# Reading the interface of a minibinder against an ImmA/IrrE peptidase

The starting design is a helical, 70-residue minibinder that rests against strands and loops of an ImmA/IrrE family metallo-endopeptidase from Clostridioides mangenotii.

Starting design: NDYVLKFFSQNPEKVKEIIESPKFKNLSQAKQLLFLYVYRNRISEELEDVLESKDVRRFLYEFIEEALAQ

Target: MSNIKKTIKALVKTYNTRNVYELCSCLNINILKDDLKYFKGYFLRDNKSVSIVIDSNLSEYEERCVVAHELGHVVLHSGSNICFLTNYTYSNTKKLENEANEFAAELLVSDENIQEAMEKQFSMVEQMACYFEVPNELIEYKFKHKL

Computed backbone of the complex, before any changes:
């Protein structure tokens, strides 16, 4: 089990939820909306306060994925106080973004969820993505790492 | 970029006027928090790294100019 999966398992056990909005509430993370123009979201850590700011133009489903991604940064990347999602460049951008993407994928769709869907004969990526209300790319990620 | 860091370094009394102004109080909570973060961290390596992105520089520039325009 990856370190990210272990972290999520610990969070879910501690707070008894996989719901990303409930986890943010339990962790005292403020979720704010604003017109971001160039970004889908960012997080900001300042004076022990943590906020996730979401572009007000996102669909409900996209918003959930962006919140999960930013929560990944908050949980996994304690050395960073601000990060935008996200074409700007700095050292390690791909690694940190990949870790946040993995966090979001594992939080939103568990290995058990994938197993259950396969038992119901949902075998196509598009079928699963629609069923779980996530992007196809997330389901493709899960298959690459589920074997 | 240079403008964002230069403004906060060279205009501390203007920053105080903005923070105390009614216009600042009417900014979204997200914008207020970001403004204060940029001011507190104007000399930090992390903020300089964030400003390497053209889109981040443009967003911060426009946001700060909005806060300055009374």
């Amino acid at each position: 089990m990856s370190n990210i999966k272990k972290t999520i398992k610990a969070l879910v056990k501690t707070y008894n939820t996989r719901n990303v909005y409930e986890l943010c509430s339990c962790l005292n993370i403020n979720i704010l909306k604003d017109d971001l123009k160039y970004f889908k979201g960012y997080f900001l850590r300042d004076n022990k306060s943590v906020s996730i700011v979401i572009d007000s133009n996102l669909s409900e489903y996209e918003e959930r994925c962006v919140v999960a991604h930013e929560l990944g940064h908050v949980v996994l990347h304690s050395g960073s106080n601000i990060c935008f999602l996200t074409n700007y460049t700095y050292s390690n951008t791909k690694k940190l973004e990949n870790e946040a993407n993995e966090f979001a994928a594992e939080l939103l769709v568990s290995d058990e969820n994938i197993q259950e869907a396969m038992e119901k004969q949902f075998s196509m990526v598009e079928q699963m993505a629609c069923y779980f209300e996530v992007p196809n790319e997330l389901i493709e990620y899960k298959f690459k790492h589920k074997l | 970029n240079d403008y964002v860091l230069k403004f906060f370094s060279q205009n501390p009394e203007k920053v105080k006027e903005i923070i105390e102004s009614p216009k600042f109080k009417n900014l979204s909570q997200a914008k207020q928090l970001l403004f204060l973060y940029v001011y507190r961290n104007r000399i930090s390596e992390e903020l300089e790294d964030v400003l390497e992105s053209k889109d981040v520089r443009r967003f911060l520039y426009e946001f700060i100019e909005e806060a300055l325009a009374q």

Nothing here is measured; all structures and outcomes are computed predictions.

The binder's fourth helix lies across the target strands bearing Leu32, Asp34, Tyr42 and Leu44. Its fifth helix meets the target around Asn81 and Ile82, and its sixth covers the target loop from Leu36 to Phe39. Each variant is made from, and compared with, the current lead, initially the starting design.

## 1. L33N

Is L33N predicted to help, hurt or be neutral?

It hurts greatly. Binder Leu33, in the fourth helix, only grazes target Leu32, Leu44 and Ser51, yet with asparagine the binder cannot be placed reliably. A polar amide may be costly beside these leucines, however light the contact.

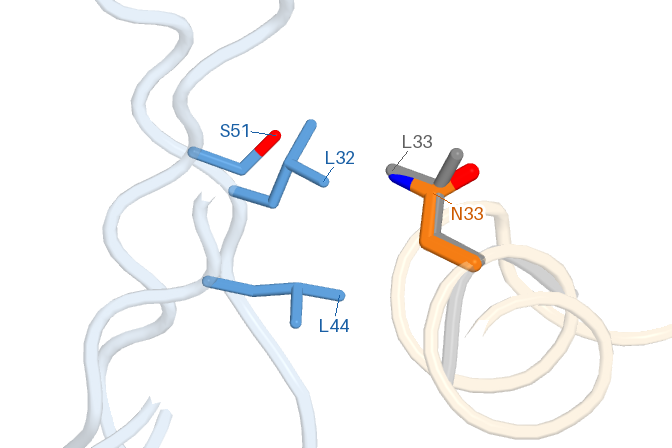
L33N, with the old side chain gray, the new one orange, and target Leu32, Leu44 and Ser51 blue. Throughout, dashed lines are the polar contacts of just the one model drawn; the text counts only contacts that most of the models share.

## 2. Y37A

How does predicted affinity change with Y37A?

It falls steeply. Binder Tyr37 reaches from the fourth helix to target Leu44, Asp46, Asn81 and Ile82, and alanine leaves no dependable model of the complex. A methyl group is probably too small to span this patch.

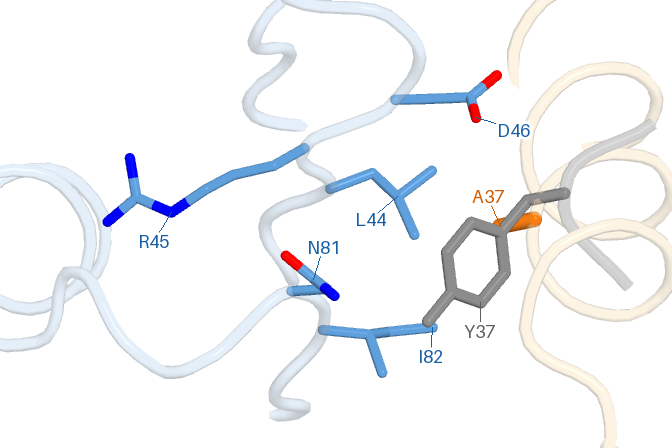
Y37A beside target Leu44, Arg45, Asp46, Asn81 and Ile82.

## 3. S53D

Does S53D weaken or strengthen the modelled association?

It weakens it sharply. Binder Ser53 lies in a loop without lasting target contact, but aspartate makes the whole docking uncertain. The contacts do not explain this loss.

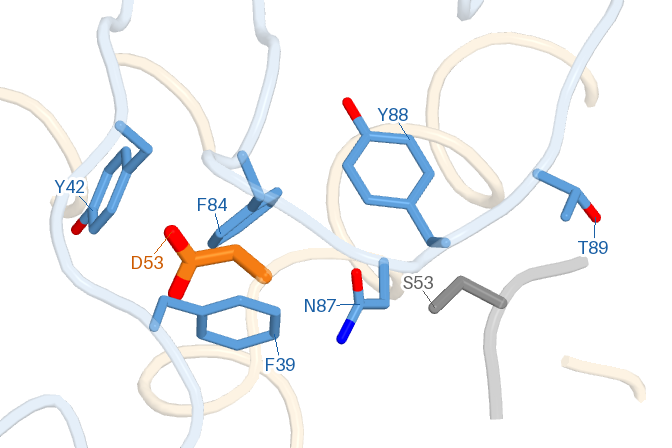
S53D laid onto the earlier design's pose, near target Phe39, Tyr42, Phe84 and Tyr88.

## 4. F59I

Should F59I be expected to help, hurt or make no difference?

It hurts badly. In the sixth helix, binder Phe59 nestles against target Leu36, Tyr38 and Phe39, whereas isoleucine misses Leu36. Binder Glu46 also loses its packing against target Ser80 and Ile82, as does binder Val50 against target Phe84. The shorter, branched side chain may alter how the binder sits.

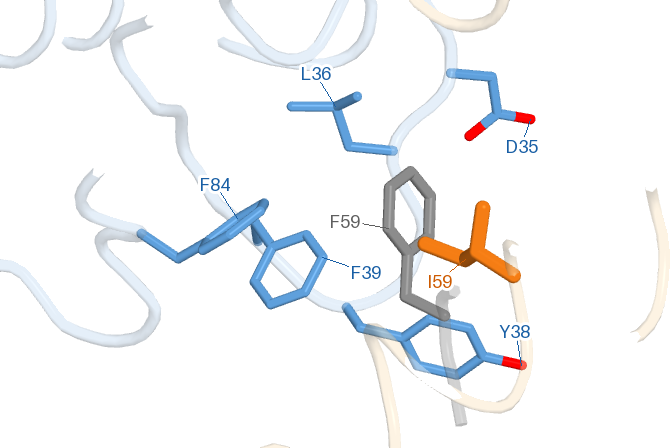
F59I with target Leu36, Tyr38, Phe39 and Phe84.

## 5. F59Y

What happens to predicted affinity with F59Y?

It rises, and this variant becomes the current lead. Tyrosine keeps the ring's contacts with target Leu36, Tyr38 and Phe39. Its hydroxyl may suit the loop's polar surroundings, but no new contact accounts for the gain.

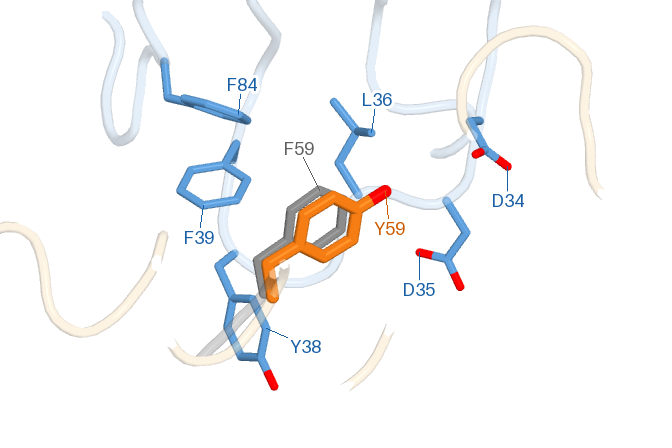
F59Y with target Asp34, Asp35, Leu36, Tyr38 and Phe39.

## 6. K31R

Is the computed association weaker or stronger with K31R?

Neither, so the lead keeps lysine. Arginine preserves the fourth helix's salt bridge to target Asp34, lies against that residue and adds a hydrogen bond to the target's Asp35 backbone. Lost packing between binder Ala30 and target Asp34, and between binder Glu46 and target Ser80, may offset these additions.

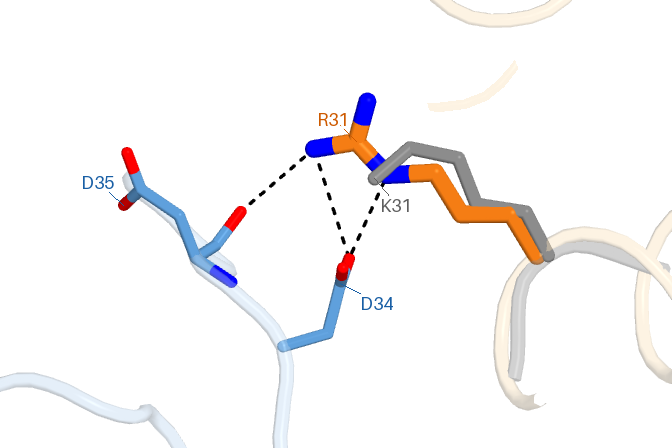
K31R beside target Asp34 and Asp35.

## 7. F63L

Does F63L help, hurt or leave predicted binding alone?

It helps, and joins F59Y in the current lead. Neither side chain at this sixth-helix position touches the target consistently, and binder Lys31 even loses its salt bridge to target Asp34. The contacts leave the gain unexplained, though altered packing within the binder is possible.

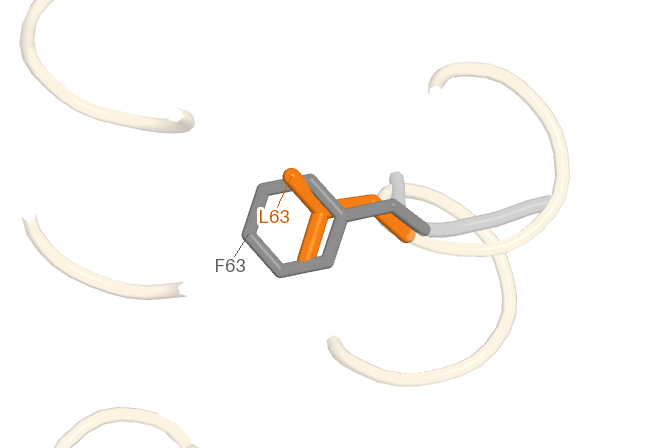
F63L, with no target residue near enough to be drawn.

## 8. K31F

How does predicted affinity respond to K31F?

It drops sharply. Binder Lys31 now only brushes target Asp34, while phenylalanine turns to target Tyr38. Binder Ala30 loses target Leu32 and Val53, and binder Glu46 loses its hydrogen bond to the target's Ile82 backbone. The bulky ring seems to gain its contact by displacing the binder.

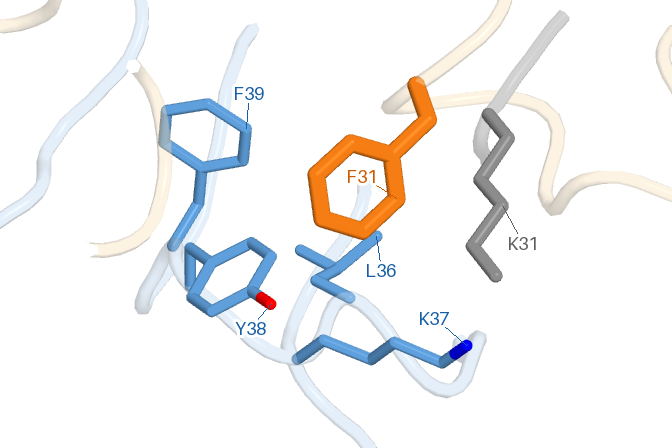
K31F, with the old binder laid onto the new pose, near target Leu36, Lys37, Tyr38 and Phe39.

## 9. A30S

Does A30S loosen or tighten the modelled association?

It does neither, and alanine stays. Serine is small enough to keep the fourth helix against target Leu32 and Val53, and it adds a hydrogen bond to target Asp34. That bond may merely repay the cost of taking a hydroxyl out of water.

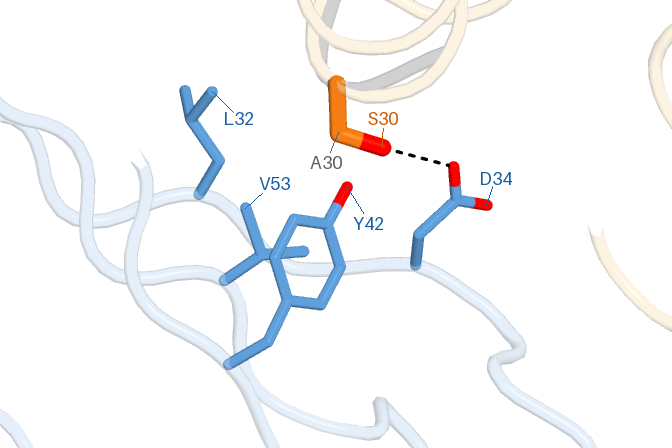
A30S among target Leu32, Asp34, Tyr42 and Val53.

## 10. Y37R

Is Y37R helpful, harmful or neutral in the prediction?

It is very harmful. Arginine still meets target Leu44, Asp46 and Asn81, adding a salt bridge to Asp46 and hydrogen bonds to Asn81 and the Arg45 backbone. However, it gives up tyrosine's contact with target Ile82. Polar bonds from a flexible chain apparently cannot replace a well-fitted ring.

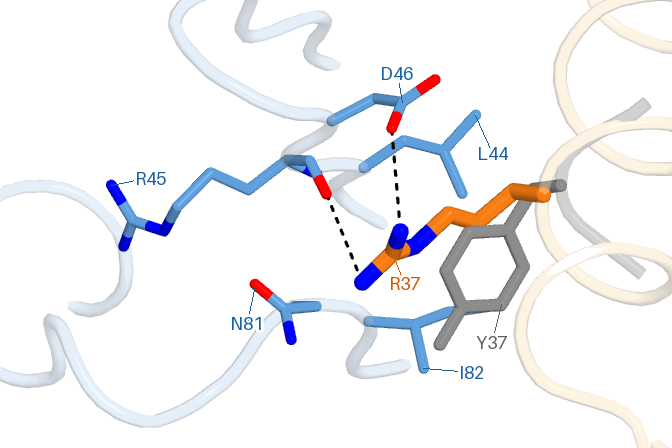
Y37R with target Leu44, Arg45, Asp46, Asn81 and Ile82.

## 11. Y37D

What does Y37D do to predicted affinity?

It lowers it. Of tyrosine's target partners, aspartate keeps only Leu44, and binder Glu46 loses a hydrogen bond to target Asn81. Short reach and a negative charge near target Asp46 are plausible causes.

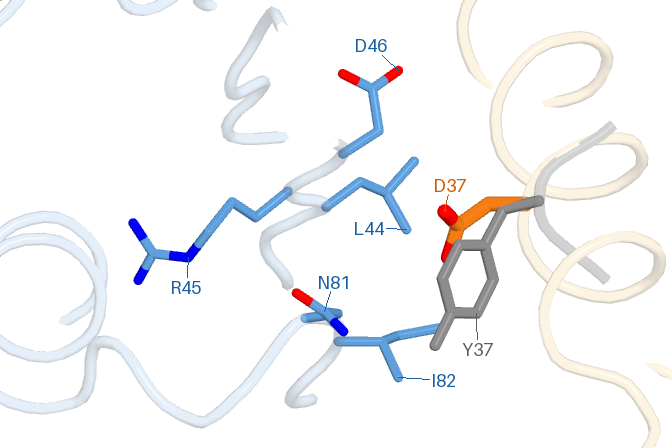
Y37D with target Leu44, Arg45, Asp46, Asn81 and Ile82.

## 12. R58K

Is R58K expected to weaken or strengthen the association?

Neither, so arginine remains. Both side chains lean from the sixth helix onto target Tyr38, suggesting that either long, positively charged residue can supply this contact.

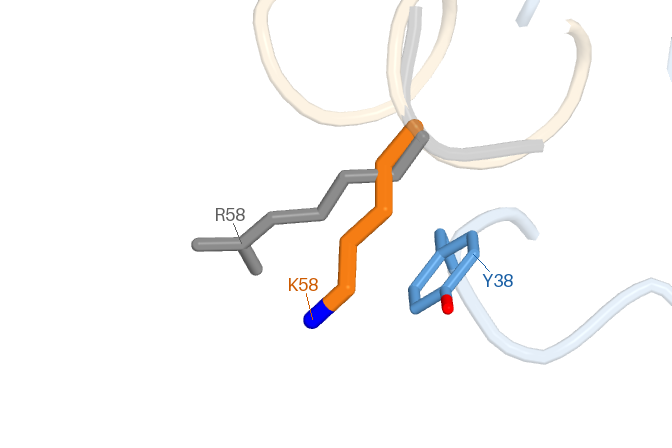
R58K beside target Tyr38.

## 13. D55G

Does D55G help, hurt or leave computed binding unchanged?

It is about neutral and is not adopted. Binder Asp55, in the sixth helix, rests against target Tyr38 and Phe39, which glycine scarcely reaches. Aspartate's packing therefore seems to add little overall.

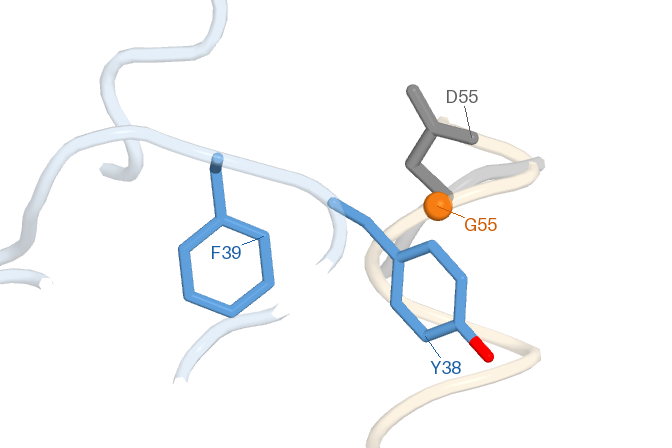
D55G beside target Tyr38 and Phe39.

## 14. L34M

How does L34M affect predicted affinity?

Predicted affinity holds steady, and leucine stays. Binder Leu34, in the fourth helix, contacts target Tyr42; methionine also reaches target Ile82 and Phe84, while binder Ala30 loses target Leu32. The site appears to accept either hydrophobic chain without rewarding the longer reach.

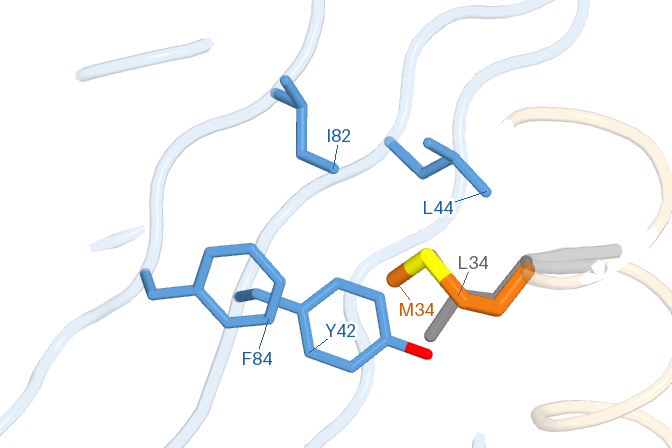
L34M among target Tyr42, Leu44, Ile82 and Phe84.

## 15. V50I

Does V50I weaken or strengthen the predicted association?

It does neither, leaving the lead unchanged. In the fifth helix, binder Val50 touches target Phe84, whereas isoleucine touches target Ile82. This looks like an even exchange of hydrophobic partners.

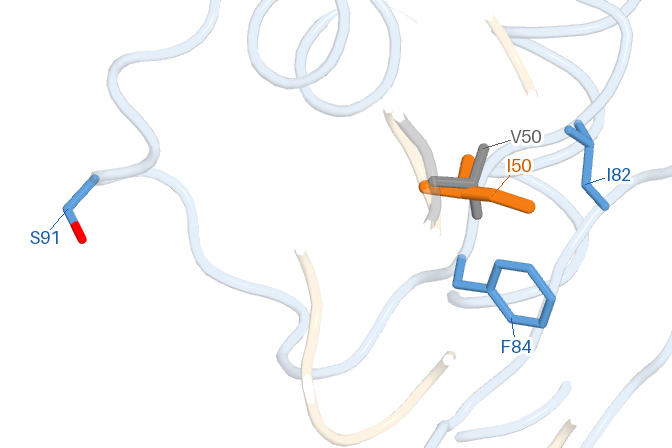
V50I near target Ile82, Phe84 and Ser91.

## 16. Y37F

Is Y37F predicted to be a help, a hindrance or neutral?

It is neutral, and tyrosine is retained. Phenylalanine covers the same target residues: Leu44, Asp46, Asn81 and Ile82. Together with the losses from alanine, arginine and aspartate, this suggests that the ring matters and the hydroxyl is dispensable.

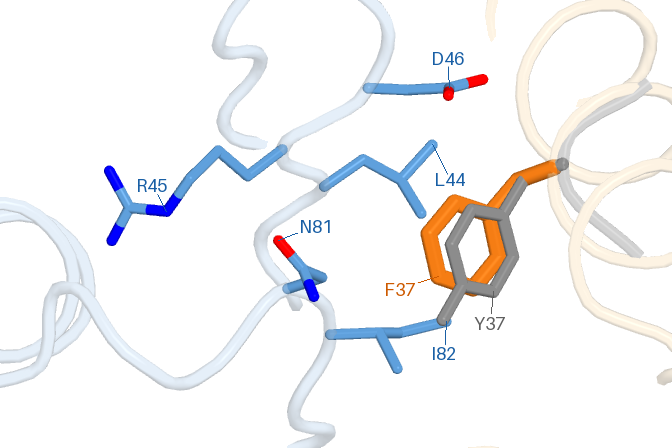
Y37F with target Leu44, Arg45, Asp46, Asn81 and Ile82.

## 17. E52I

What becomes of predicted affinity with E52I?

It stays about level, so glutamate remains. Neither residue at this fifth-helix position keeps in contact with the target, which may be why removing the charge matters little.

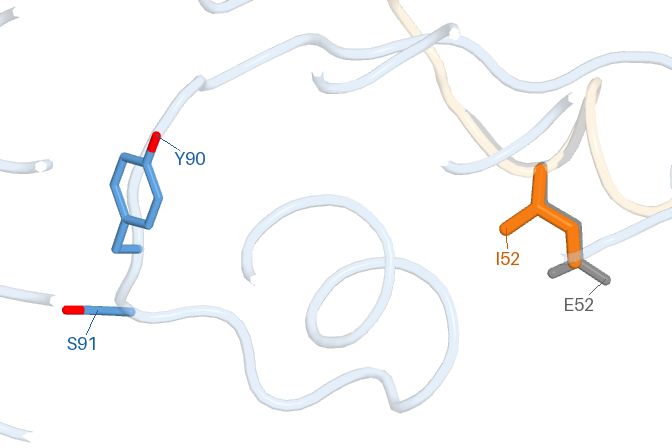
E52I with target Tyr90 and Ser91.

## 18. L34D

Does L34D make the modelled association weaker or stronger?

It makes it far weaker. With leucine, binder position 34 sits against target Tyr42; with aspartate, no trustworthy arrangement of the complex emerges. Since methionine is tolerated, the likely problem is a short, charged group in hydrophobic surroundings.

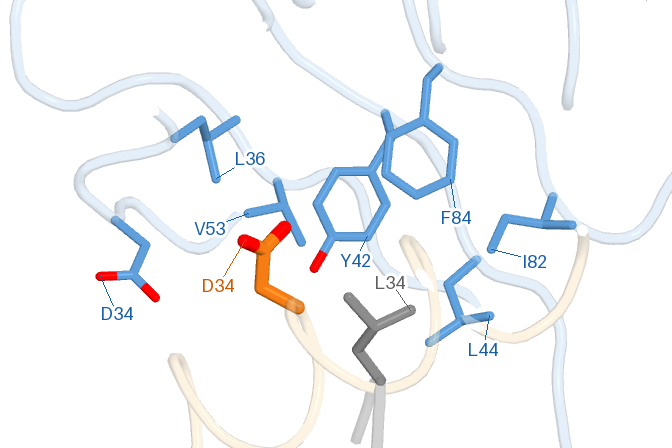
L34D laid onto the earlier design's pose, among target Tyr42, Leu44, Val53, Ile82 and Phe84.

## What this target wants from a binder

The best design carries F59Y+F63L and is predicted to bind far better than the starting design, with a confidently modelled interface.

Final design: NDYVLKFFSQNPEKVKEIIESPKFKNLSQAKQLLFLYVYRNRISEELEDVLESKDVRRYLYELIEEALAQ

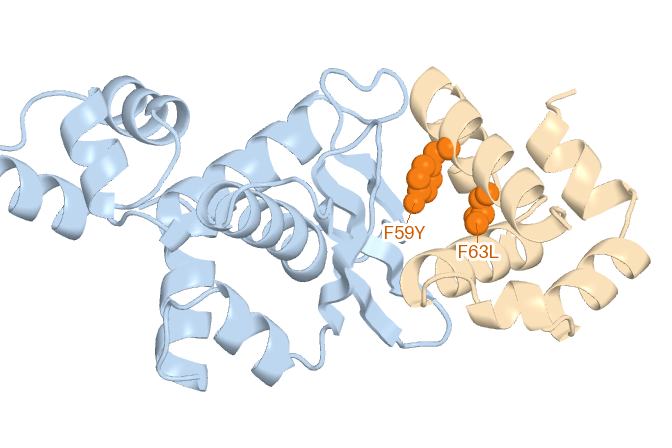
The final complex, with the target pale blue, the binder pale orange and the side chains changed by F59Y+F63L as orange spheres.

The predictions favor aromatic rings at binder positions 37 and 59. Tyrosine or phenylalanine at 37 spans the target patch around Leu44 and Ile82, while tyrosine is the best residue tried at 59, against target Leu36, Tyr38 and Phe39. They also favor hydrophobic side chains on the binder's fourth helix, with leucine at 33 and leucine or methionine at 34, and they accept a small alanine or serine at 30. Away from direct contact, leucine is preferred to phenylalanine at binder position 63.

Polar contacts complete the modelled interface: binder Ser28, Arg40, Glu46 and Glu62 engage target Asp34, Asp46, Asn81 and Lys37, respectively, although no variant tests them directly. Binder positions 50, 52, 55 and 58 tolerate the substitutions tried.

On the binder, the predictions argue against losing either ring, or placing asparagine at 33, aspartate at 34 or 53, or phenylalanine at 31. They favor preserving the aromatic and hydrophobic fit over simply adding hydrogen bonds or salt bridges.